# Reading the interface between a minibinder and a phosphatase domain

Target sequence: MGPGLVRGKGVSMVLFVDINDICRAPLAAALYQRACGKPAYSAGVYADEGAALCKAVCPPLIGAHRSRQLSAAMLEKADDVWCVTAAIARHLAEEHPQQAHKIHAMADIEDPFGMGNEAYARCADEIRAQVEELP

Starting binder sequence: MTIEEVEKKIKELKEQIEELEEEFKEIREAGNKELAEKFDPKEVKTNKDVRKAYEKIADEYEKPREKLRKQVNKLFKQYGMATDELRRLKQ

The predicted pose of the binder on its target:
């Protein structure tokens, strides 16, 4: 019977959002899942669906990742949405007002693109520190 | 700046971001079309020389897309600054 079906009980699903889903957001999802043992995913507001990680990102923590274009269905399905900057969170909440209550901002994670290997290492350390403190 | 001036800037920034996103998508579509016209997927998969030629053309389409990514990131930063200013003015 249709009304007796139960879906997704007891499993928190967390979504991390960046502009492109090729560096900060997939790294945050991987580090969150490793730290908390809970499912985490990533998507981009303007992702190129299926694109690989940024060349400078170290893949061992992330594995085989393909960029996801953020959709309304993803927002509905997630229990919590964490955006890598406040600007992205505000944009997302304006575009999806019914989901605004679960859209949160991390402390702004600086985009490491074009800033060398030390910038990527600092980015990873900052993301790790923040995701370990998420509920 | 006034509240109205900041609101207009926010709207203009969102419009610019959407225009760059459309350009980003158009370049992807143009690249996909050229690659589909010039290469058989079976040959790309199985022939190293064909795959190198394929990848060279794909890379030519990726260069302008990388430039657009930088521009979008810059515009999103300006958008964030503008929305912060609007909040301060409305307090």
């Amino acid at each position: 019977m249709g009304p007796g079906l139960v879906r997704g009980k007891g499993v928190s699903m967390v979504l991390f959002v960046d502009i492109n889903d090729i560096c900060r957001a997939p790294l945050a999802a991987a580090l969150y899942q490793r730290a908390c043992g809970k499912p985490a995913y990533s998507a981009g507001v303007y992702a190129d669906e299926g694109a690989a990680l940024c060349k400078a990102v170290c893949p061992p923590l992330i594995g085989a990742h393909r960029s996801r274009q953020l959709s309304a269905a993803m927002l509905e399905k997630a229990d919590d949405v964490w955006c890598v900057t406040a600007a992205i969170a505000r944009h997302l909440a304006e575009e999806h007002p019914q989901q605004a209550h679960k859209i949160h901002a991390m402390a702004d994670i600086e985009d490491p693109f074009g800033m060398g290997n030390e910038a990527y290492a600092r980015c990873a350390d900052e993301i790790r520190a923040q995701v370990e403190e998420l509920p | 700046m006034t509240i109205e001036e900041v609101e207009k800037k926010i709207k203009e920034l969102k419009e610019q971001i959407e225009e760059l996103e459309e350009e980003f998508k158009e370049i992807r579509e143009a690249g996909n079309k050229e690659l589909a016209e010039k290469f058989d997927p079976k040959e790309v998969k199985t022939n190293k020389d064909v795959r190198k030629a394929y990848e060279k053309i794909a890379d030519e389409y990726e260069k302008p897309r990388e430039k657009l990514r930088k521009q979008v990131n810059k515009l999103f930063k300006q958008y964030g600054m503008a929305t912060d200013e609007l909040r301060r003015l409305k307090q």

The target is a phosphotyrosine protein phosphatase I domain-containing protein from Eubacteriales, and the binder is a helical miniprotein of 91 residues. Part of the site is made of target loops, which present the nonpolar or aromatic Ile19, Ile22, Tyr46 and Phe113 alongside the polar Asn20, Asp48 and Asp111. The rest is a helical stretch that includes Ile88, Arg90, His91 and Glu95. The binder faces this surface with its first and third helices.

All structures and binding outcomes here come from a structure prediction model, and none is measured. Each candidate makes one substitution in the running best, initially the starting binder, and is compared with it.

## Along the binder's third helix

What happens when G80Y replaces a glycine in the third helix with tyrosine?

Result: The substitution is predicted to be damaging. In the running best, the backbone of binder Gly80 forms a hydrogen bond with target Arg90, whereas with Tyr80 the model cannot place the binder reliably. Glycine lets a helix approach its partner very closely, and a large ring probably prevents that approach. Gly80 stays.

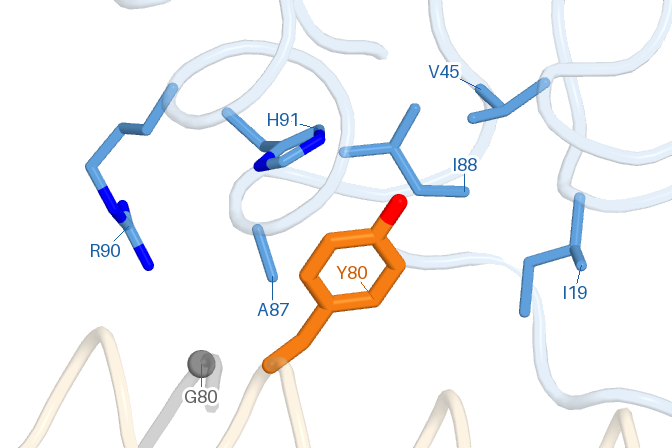
G80Y is shown with the old residue in gray, the new side chain in orange, and target residues including Ala87, Ile88, Arg90 and His91 in blue. Throughout, dashed lines are the polar contacts of just the one model drawn; the text counts only contacts that most of the models share.

How does T83W, which puts tryptophan about a turn farther along, compare?

Result: This candidate underperforms in silico. Binder Thr83 only grazes target Arg90, so there is little contact to lose, yet the tryptophan variant has no dependable bound arrangement. The likely problem is the added bulk. A position that makes little contact does not necessarily have room for a large side chain.

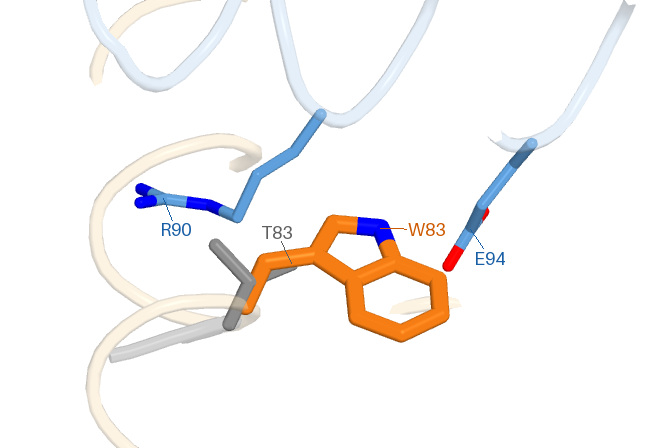
T83W is laid onto the earlier design's pose, beside target Arg90 and Glu94.

What does R65T do, exchanging an arginine earlier in this helix for threonine?

Result: The binder is less likely to bind, by the model. Binder Arg65 forms a salt bridge with target Asp48, and the prediction becomes uncertain once threonine takes its place. Threonine is short and neutral, so it can supply neither the reach nor the positive charge that this pairing appears to need.

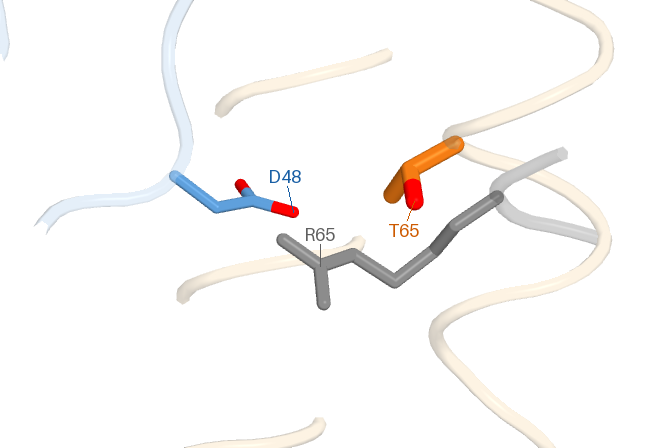
R65T is shown with target Asp48.

Y79F removes only a hydroxyl group from an aromatic side chain. How does it fare?

Result: The change is computed to be unfavorable. Binder Tyr79 rests against target His91 and forms a hydrogen bond with target Glu94. Phenylalanine retains the ring, but the model no longer settles on a complex. This suggests that the polar tip of tyrosine matters here and that the ring alone is insufficient.

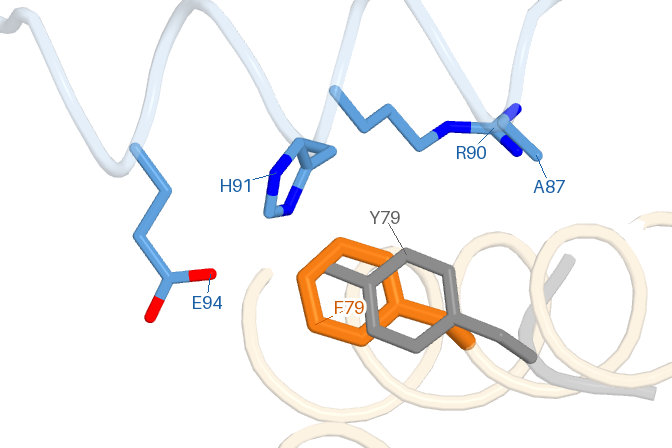
Y79F is shown among target Ala87, Arg90, His91 and Glu94.

What follows from F76D, which trades phenylalanine for a small acidic residue?

Result: Aspartate is predicted to be damaging. Binder Phe76 sits among target Ile19, Tyr46, Ile88 and His91, linking the loop and helical parts of the site. No convincing placement emerges for the Asp76 variant. Aspartate would leave much of this space empty and bring a charge into largely nonpolar surroundings, where shedding its bound water is costly.

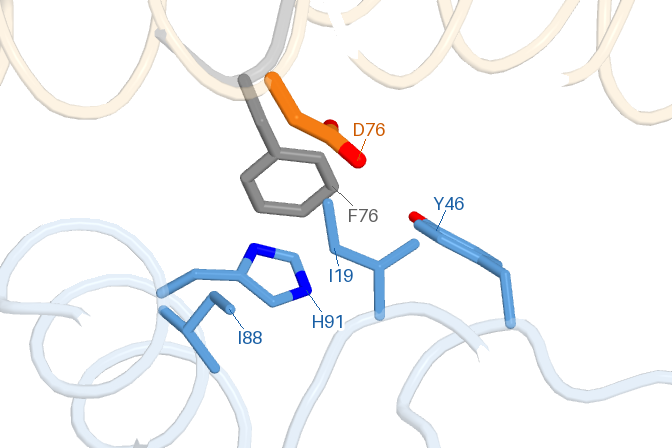
F76D is superimposed on the earlier design's pose, with target Ile19, Tyr46, Ile88 and His91.

How does the design respond to N73K, a change from asparagine to lysine?

Result: It underperforms the running best in silico. Binder Asn73 forms a hydrogen bond with target Asp111. Lysine might seem a natural partner for that aspartate, but the variant's binding geometry is unresolved. A compact amide, able both to donate and to accept hydrogen bonds, may fit this spot better than a long charged chain.

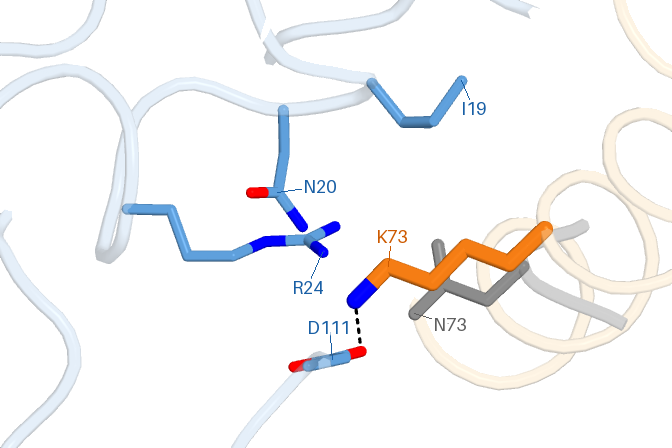
N73K is shown near target Ile19, Asn20, Arg24 and Asp111.

Back at binder position 65, what is the effect of alanine, R65A?

Result: This substitution is also computed to be unfavorable. Alanine cannot make the salt bridge from binder Arg65 to target Asp48, and the model is again unsure where the binder sits. Alanine suits helices much better than threonine does, so poor helix formation is an unlikely explanation for both results. Their common feature is the loss of a long, positive side chain.

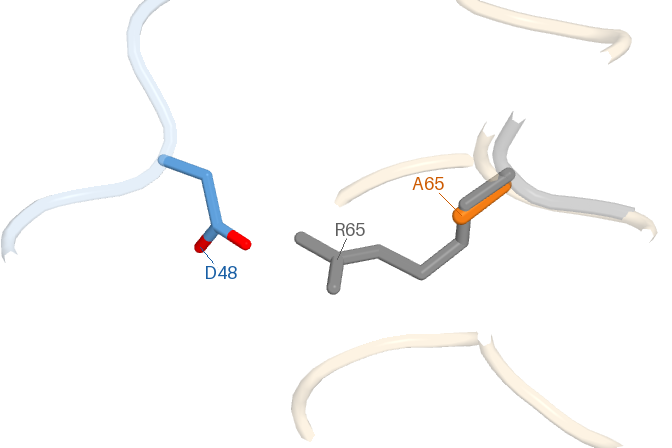
R65A is laid onto the earlier design's pose, opposite target Asp48.

## Opposite the target's charged side chains

In the first helix, what happens when K14Q replaces lysine with glutamine?

Result: By the model, the candidate is less likely to bind. Binder Lys14 forms a salt bridge with target Glu95, and the glutamine variant yields no trustworthy complex. Glutamine is still polar and fairly long, which points to the positive charge as the useful property of Lys14.

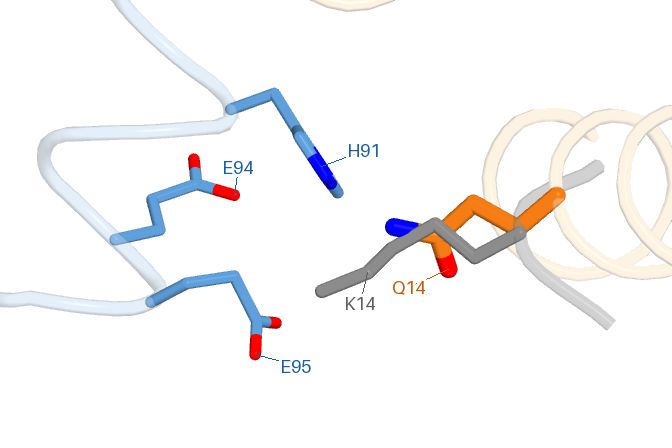
K14Q is shown with target His91, Glu94 and Glu95.

How does D84Y fare, putting tyrosine in place of an aspartate late in the third helix?

Result: Tyrosine is predicted to be damaging here. Binder Asp84 lies against target Arg90, placing a negative charge near a positive one. Aromatic rings can also pair with arginine, but the prediction for Tyr84 is too uncertain to show such a contact. Lost charge, added bulk or both could be responsible.

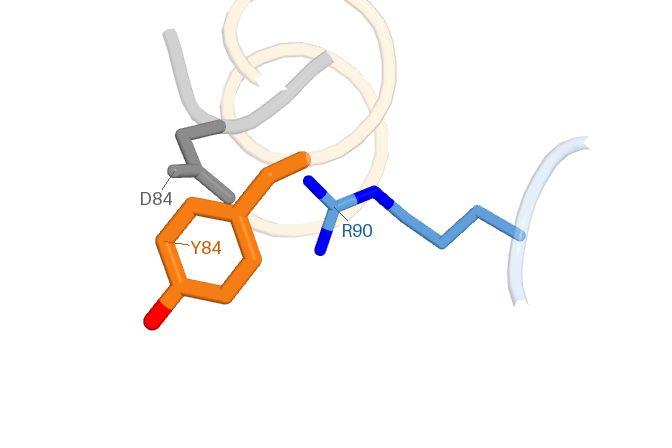
D84Y is superimposed on the earlier design's pose, next to target Arg90.

What does R69N do, shortening a third-helix arginine to asparagine?

Result: The candidate underperforms in silico. Binder Arg69 forms a salt bridge with target Asp111 and a hydrogen bond with target Asn20, while lying against Asn20, Ile22 and Phe113. With asparagine, no clear binding mode appears. Its amide can form hydrogen bonds, but it lacks the charge and is probably too short to span these partners.

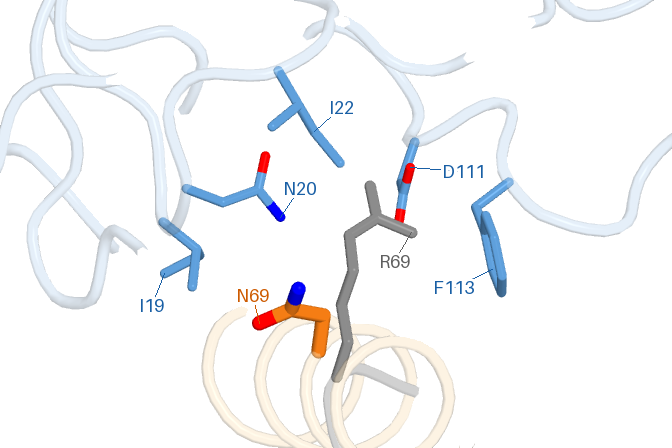
R69N is shown among target Ile19, Asn20, Ile22, Asp111 and Phe113.

And what about a hydrophobic residue at the same position, R69I?

Result: Isoleucine is computed to be unfavorable as well, so the starting binder remains the running best. It could in principle pack near target Ile22 and Phe113, but it cannot reproduce arginine's polar contacts with Asn20 and Asp111, and the binder's placement is again doubtful. Together, the two variants suggest that this position benefits from arginine's combination of length and charge.

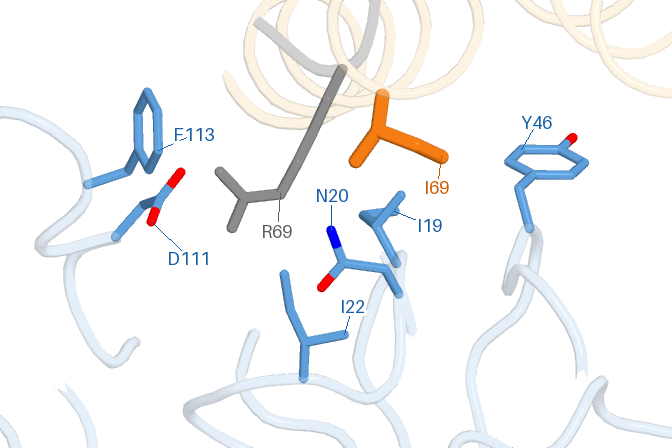
R69I is shown with target residues including Asn20, Ile22, Asp111 and Phe113.

## The first helix and target Tyr46

What happens when E21H replaces a glutamate in the first helix with histidine?

Result: The substitution is predicted to be strongly advantageous, and this candidate becomes the running best. Binder His21 lies against target Tyr46, just as Glu21 does in the starting design. Elsewhere, binder Asn73 gains a hydrogen bond with target Asn20.

Histidine's flat, mostly neutral ring may be a better neighbor for tyrosine than a carboxylate is. Removing a negative charge may also help near a target loop that carries Asp48 and Glu49. Both ideas are inferences, and the small change in contacts does not by itself explain so large a gain.

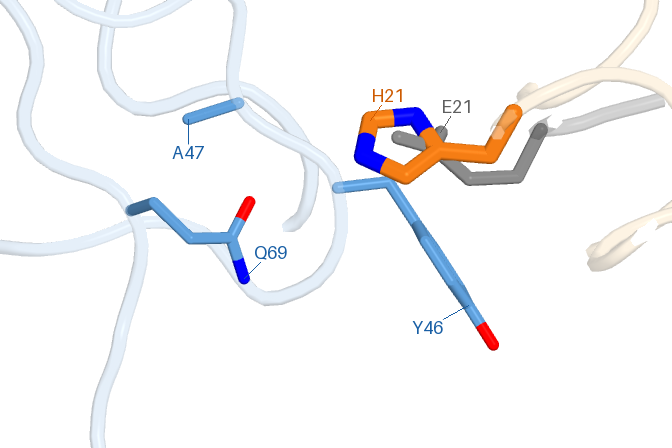
E21H is shown with target Tyr46, Ala47 and Gln69.

With His21 in place, how does I17M, one turn earlier, compare?

Result: It outperforms the running best in silico, and Met17 is carried forward with His21. Both isoleucine and methionine contact target Tyr46, so the differences appear at other positions. Binder His21 now forms hydrogen bonds with the backbone of target Ala47 and with target Gln69, and it also packs against that glutamine. Meanwhile, the backbone hydrogen bond from binder Gly80 to target Arg90 is lost.

Methionine is unbranched and more flexible than isoleucine, which may let the helix settle around Tyr46 in a way that suits His21. A substitution can keep its own partner and still alter what its neighbors reach.

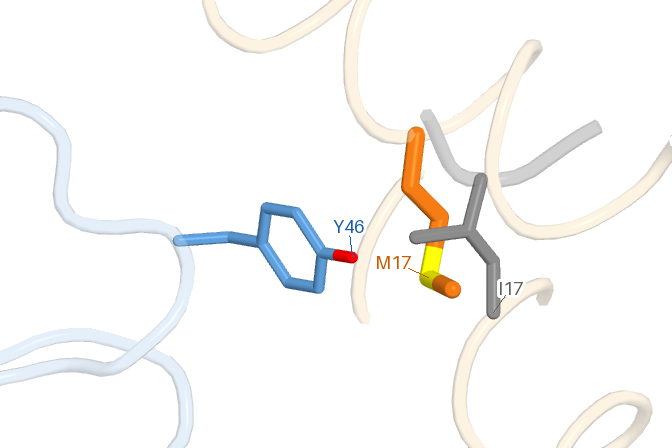
I17M is shown against target Tyr46.

## Around target Arg90, Phe113 and Asp48

What is the effect of R87Q, which neutralizes an arginine near the binder's C-terminus?

Result: Glutamine is predicted to be tolerated, with no clear gain or loss, and it is not carried forward. Binder Arg87 lies against target Arg90, bringing two positive charges close together. Gln87 removes that pairing and makes only glancing contact, while binder Thr83 gains a hydrogen bond with Arg90. Reduced repulsion and lost packing may offset each other, or the position may simply contribute little.

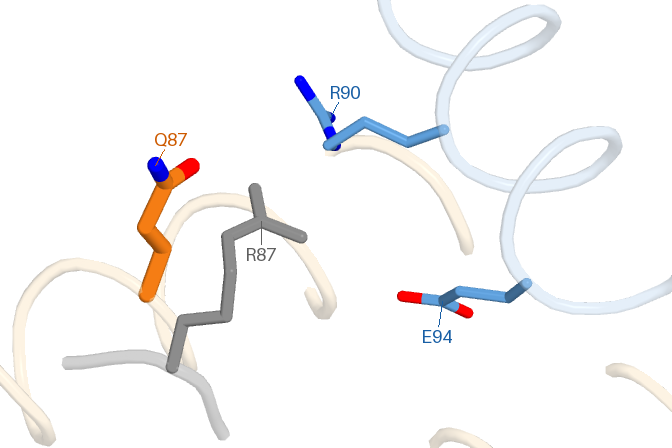
R87Q is shown near target Arg90 and Glu94.

How does K70R fare, exchanging one positive residue for another in the third helix?

Result: The exchange is computed to be about neutral, so Lys70 stays. In the running best, binder Lys70 rests against target Phe113, and Arg70 does the same. Both have a long carbon chain that can lie along an aromatic ring, which may be all that this contact requires.

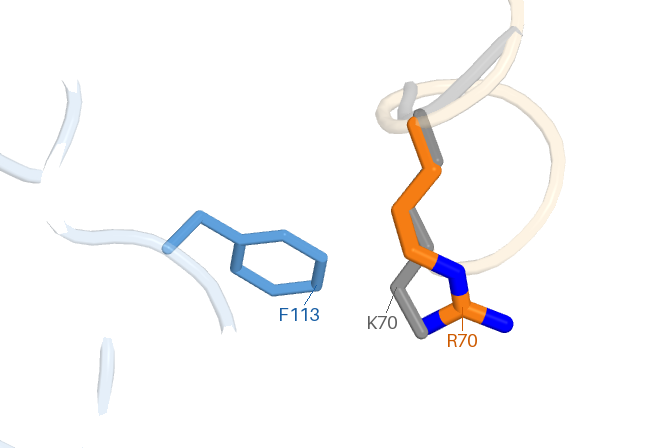
K70R is shown beside target Phe113.

What does F24I do, replacing a first-helix phenylalanine with the smaller isoleucine?

Result: The candidate is more likely to bind, by the model, and becomes the running best. Before the change, binder Phe24 contacts target Ala47 and Asp48, while Ile24 touches only Asp48. On the third helix, binder Gly80 regains its backbone hydrogen bond with target Arg90, and binder Thr83 forms a hydrogen bond with the same arginine. Binder Arg69 loses its contact with target Ile22.

A smaller side chain against the Asp48 loop may allow the whole binder to seat itself differently. On that reading, giving up some local packing improves the fit across the site.

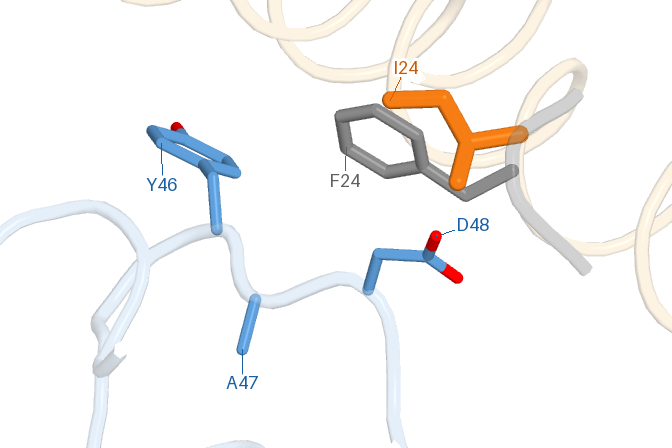
F24I is shown with target Tyr46, Ala47 and Asp48.

## The interface as a whole

The best design in the series is E21H+I17M+F24I, which far outperforms the starting binder in silico and has a confidently predicted interface.

Its sequence is: MTIEEVEKKIKELKEQMEELHEEIKEIREAGNKELAEKFDPKEVKTNKDVRKAYEKIADEYEKPREKLRKQVNKLFKQYGMATDELRRLKQ

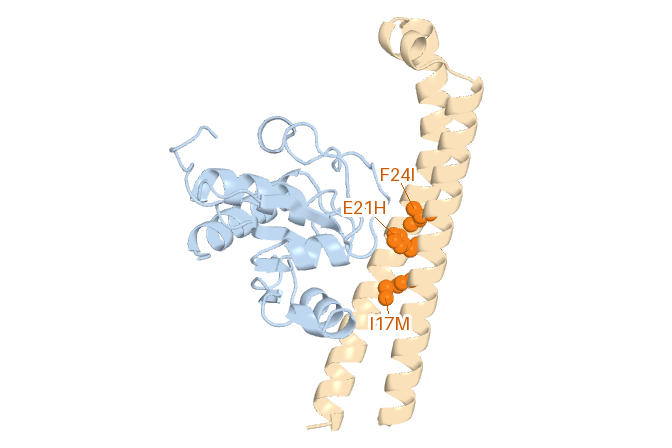
The final complex is shown with the target in pale blue, the binder in pale orange, and the side chains of E21H+I17M+F24I as orange spheres.

On the binder's first helix, the predictions favor a flexible Met17 and a ring-shaped, hydrogen-bonding His21 against target Tyr46, with a compact Ile24 beside target Asp48. His21 brings the largest predicted gain, and the other two are assessed only in its presence. A positive residue at binder position 14 is favored opposite target Glu95.

On the third helix, the predictions favor a large nonpolar Phe76 among target Ile19, Tyr46, Ala87, Ile88 and His91. They also favor a small amide at binder Asn73 and a hydroxyl-bearing ring at binder Tyr79, which in the final model form hydrogen bonds with target Asn20 and His91, respectively. Long, positive side chains are preferred at binder positions 65 and 69. Both arginines join binder Arg28 in salt bridges with target Asp48 in the final model, although Arg69 starts out paired with target Asp111, so its exact partner is less certain. Binder positions 70 and 87 tolerate the alternatives tried.

The predictions argue against putting an acidic residue at binder position 76, lengthening Asn73 to lysine, stripping the hydroxyl from Tyr79, or removing the positive charges at positions 14, 65 and 69. Around target Arg90, they favor keeping the binder's small Gly80, Thr83 and Asp84 and avoiding bulky aromatic replacements.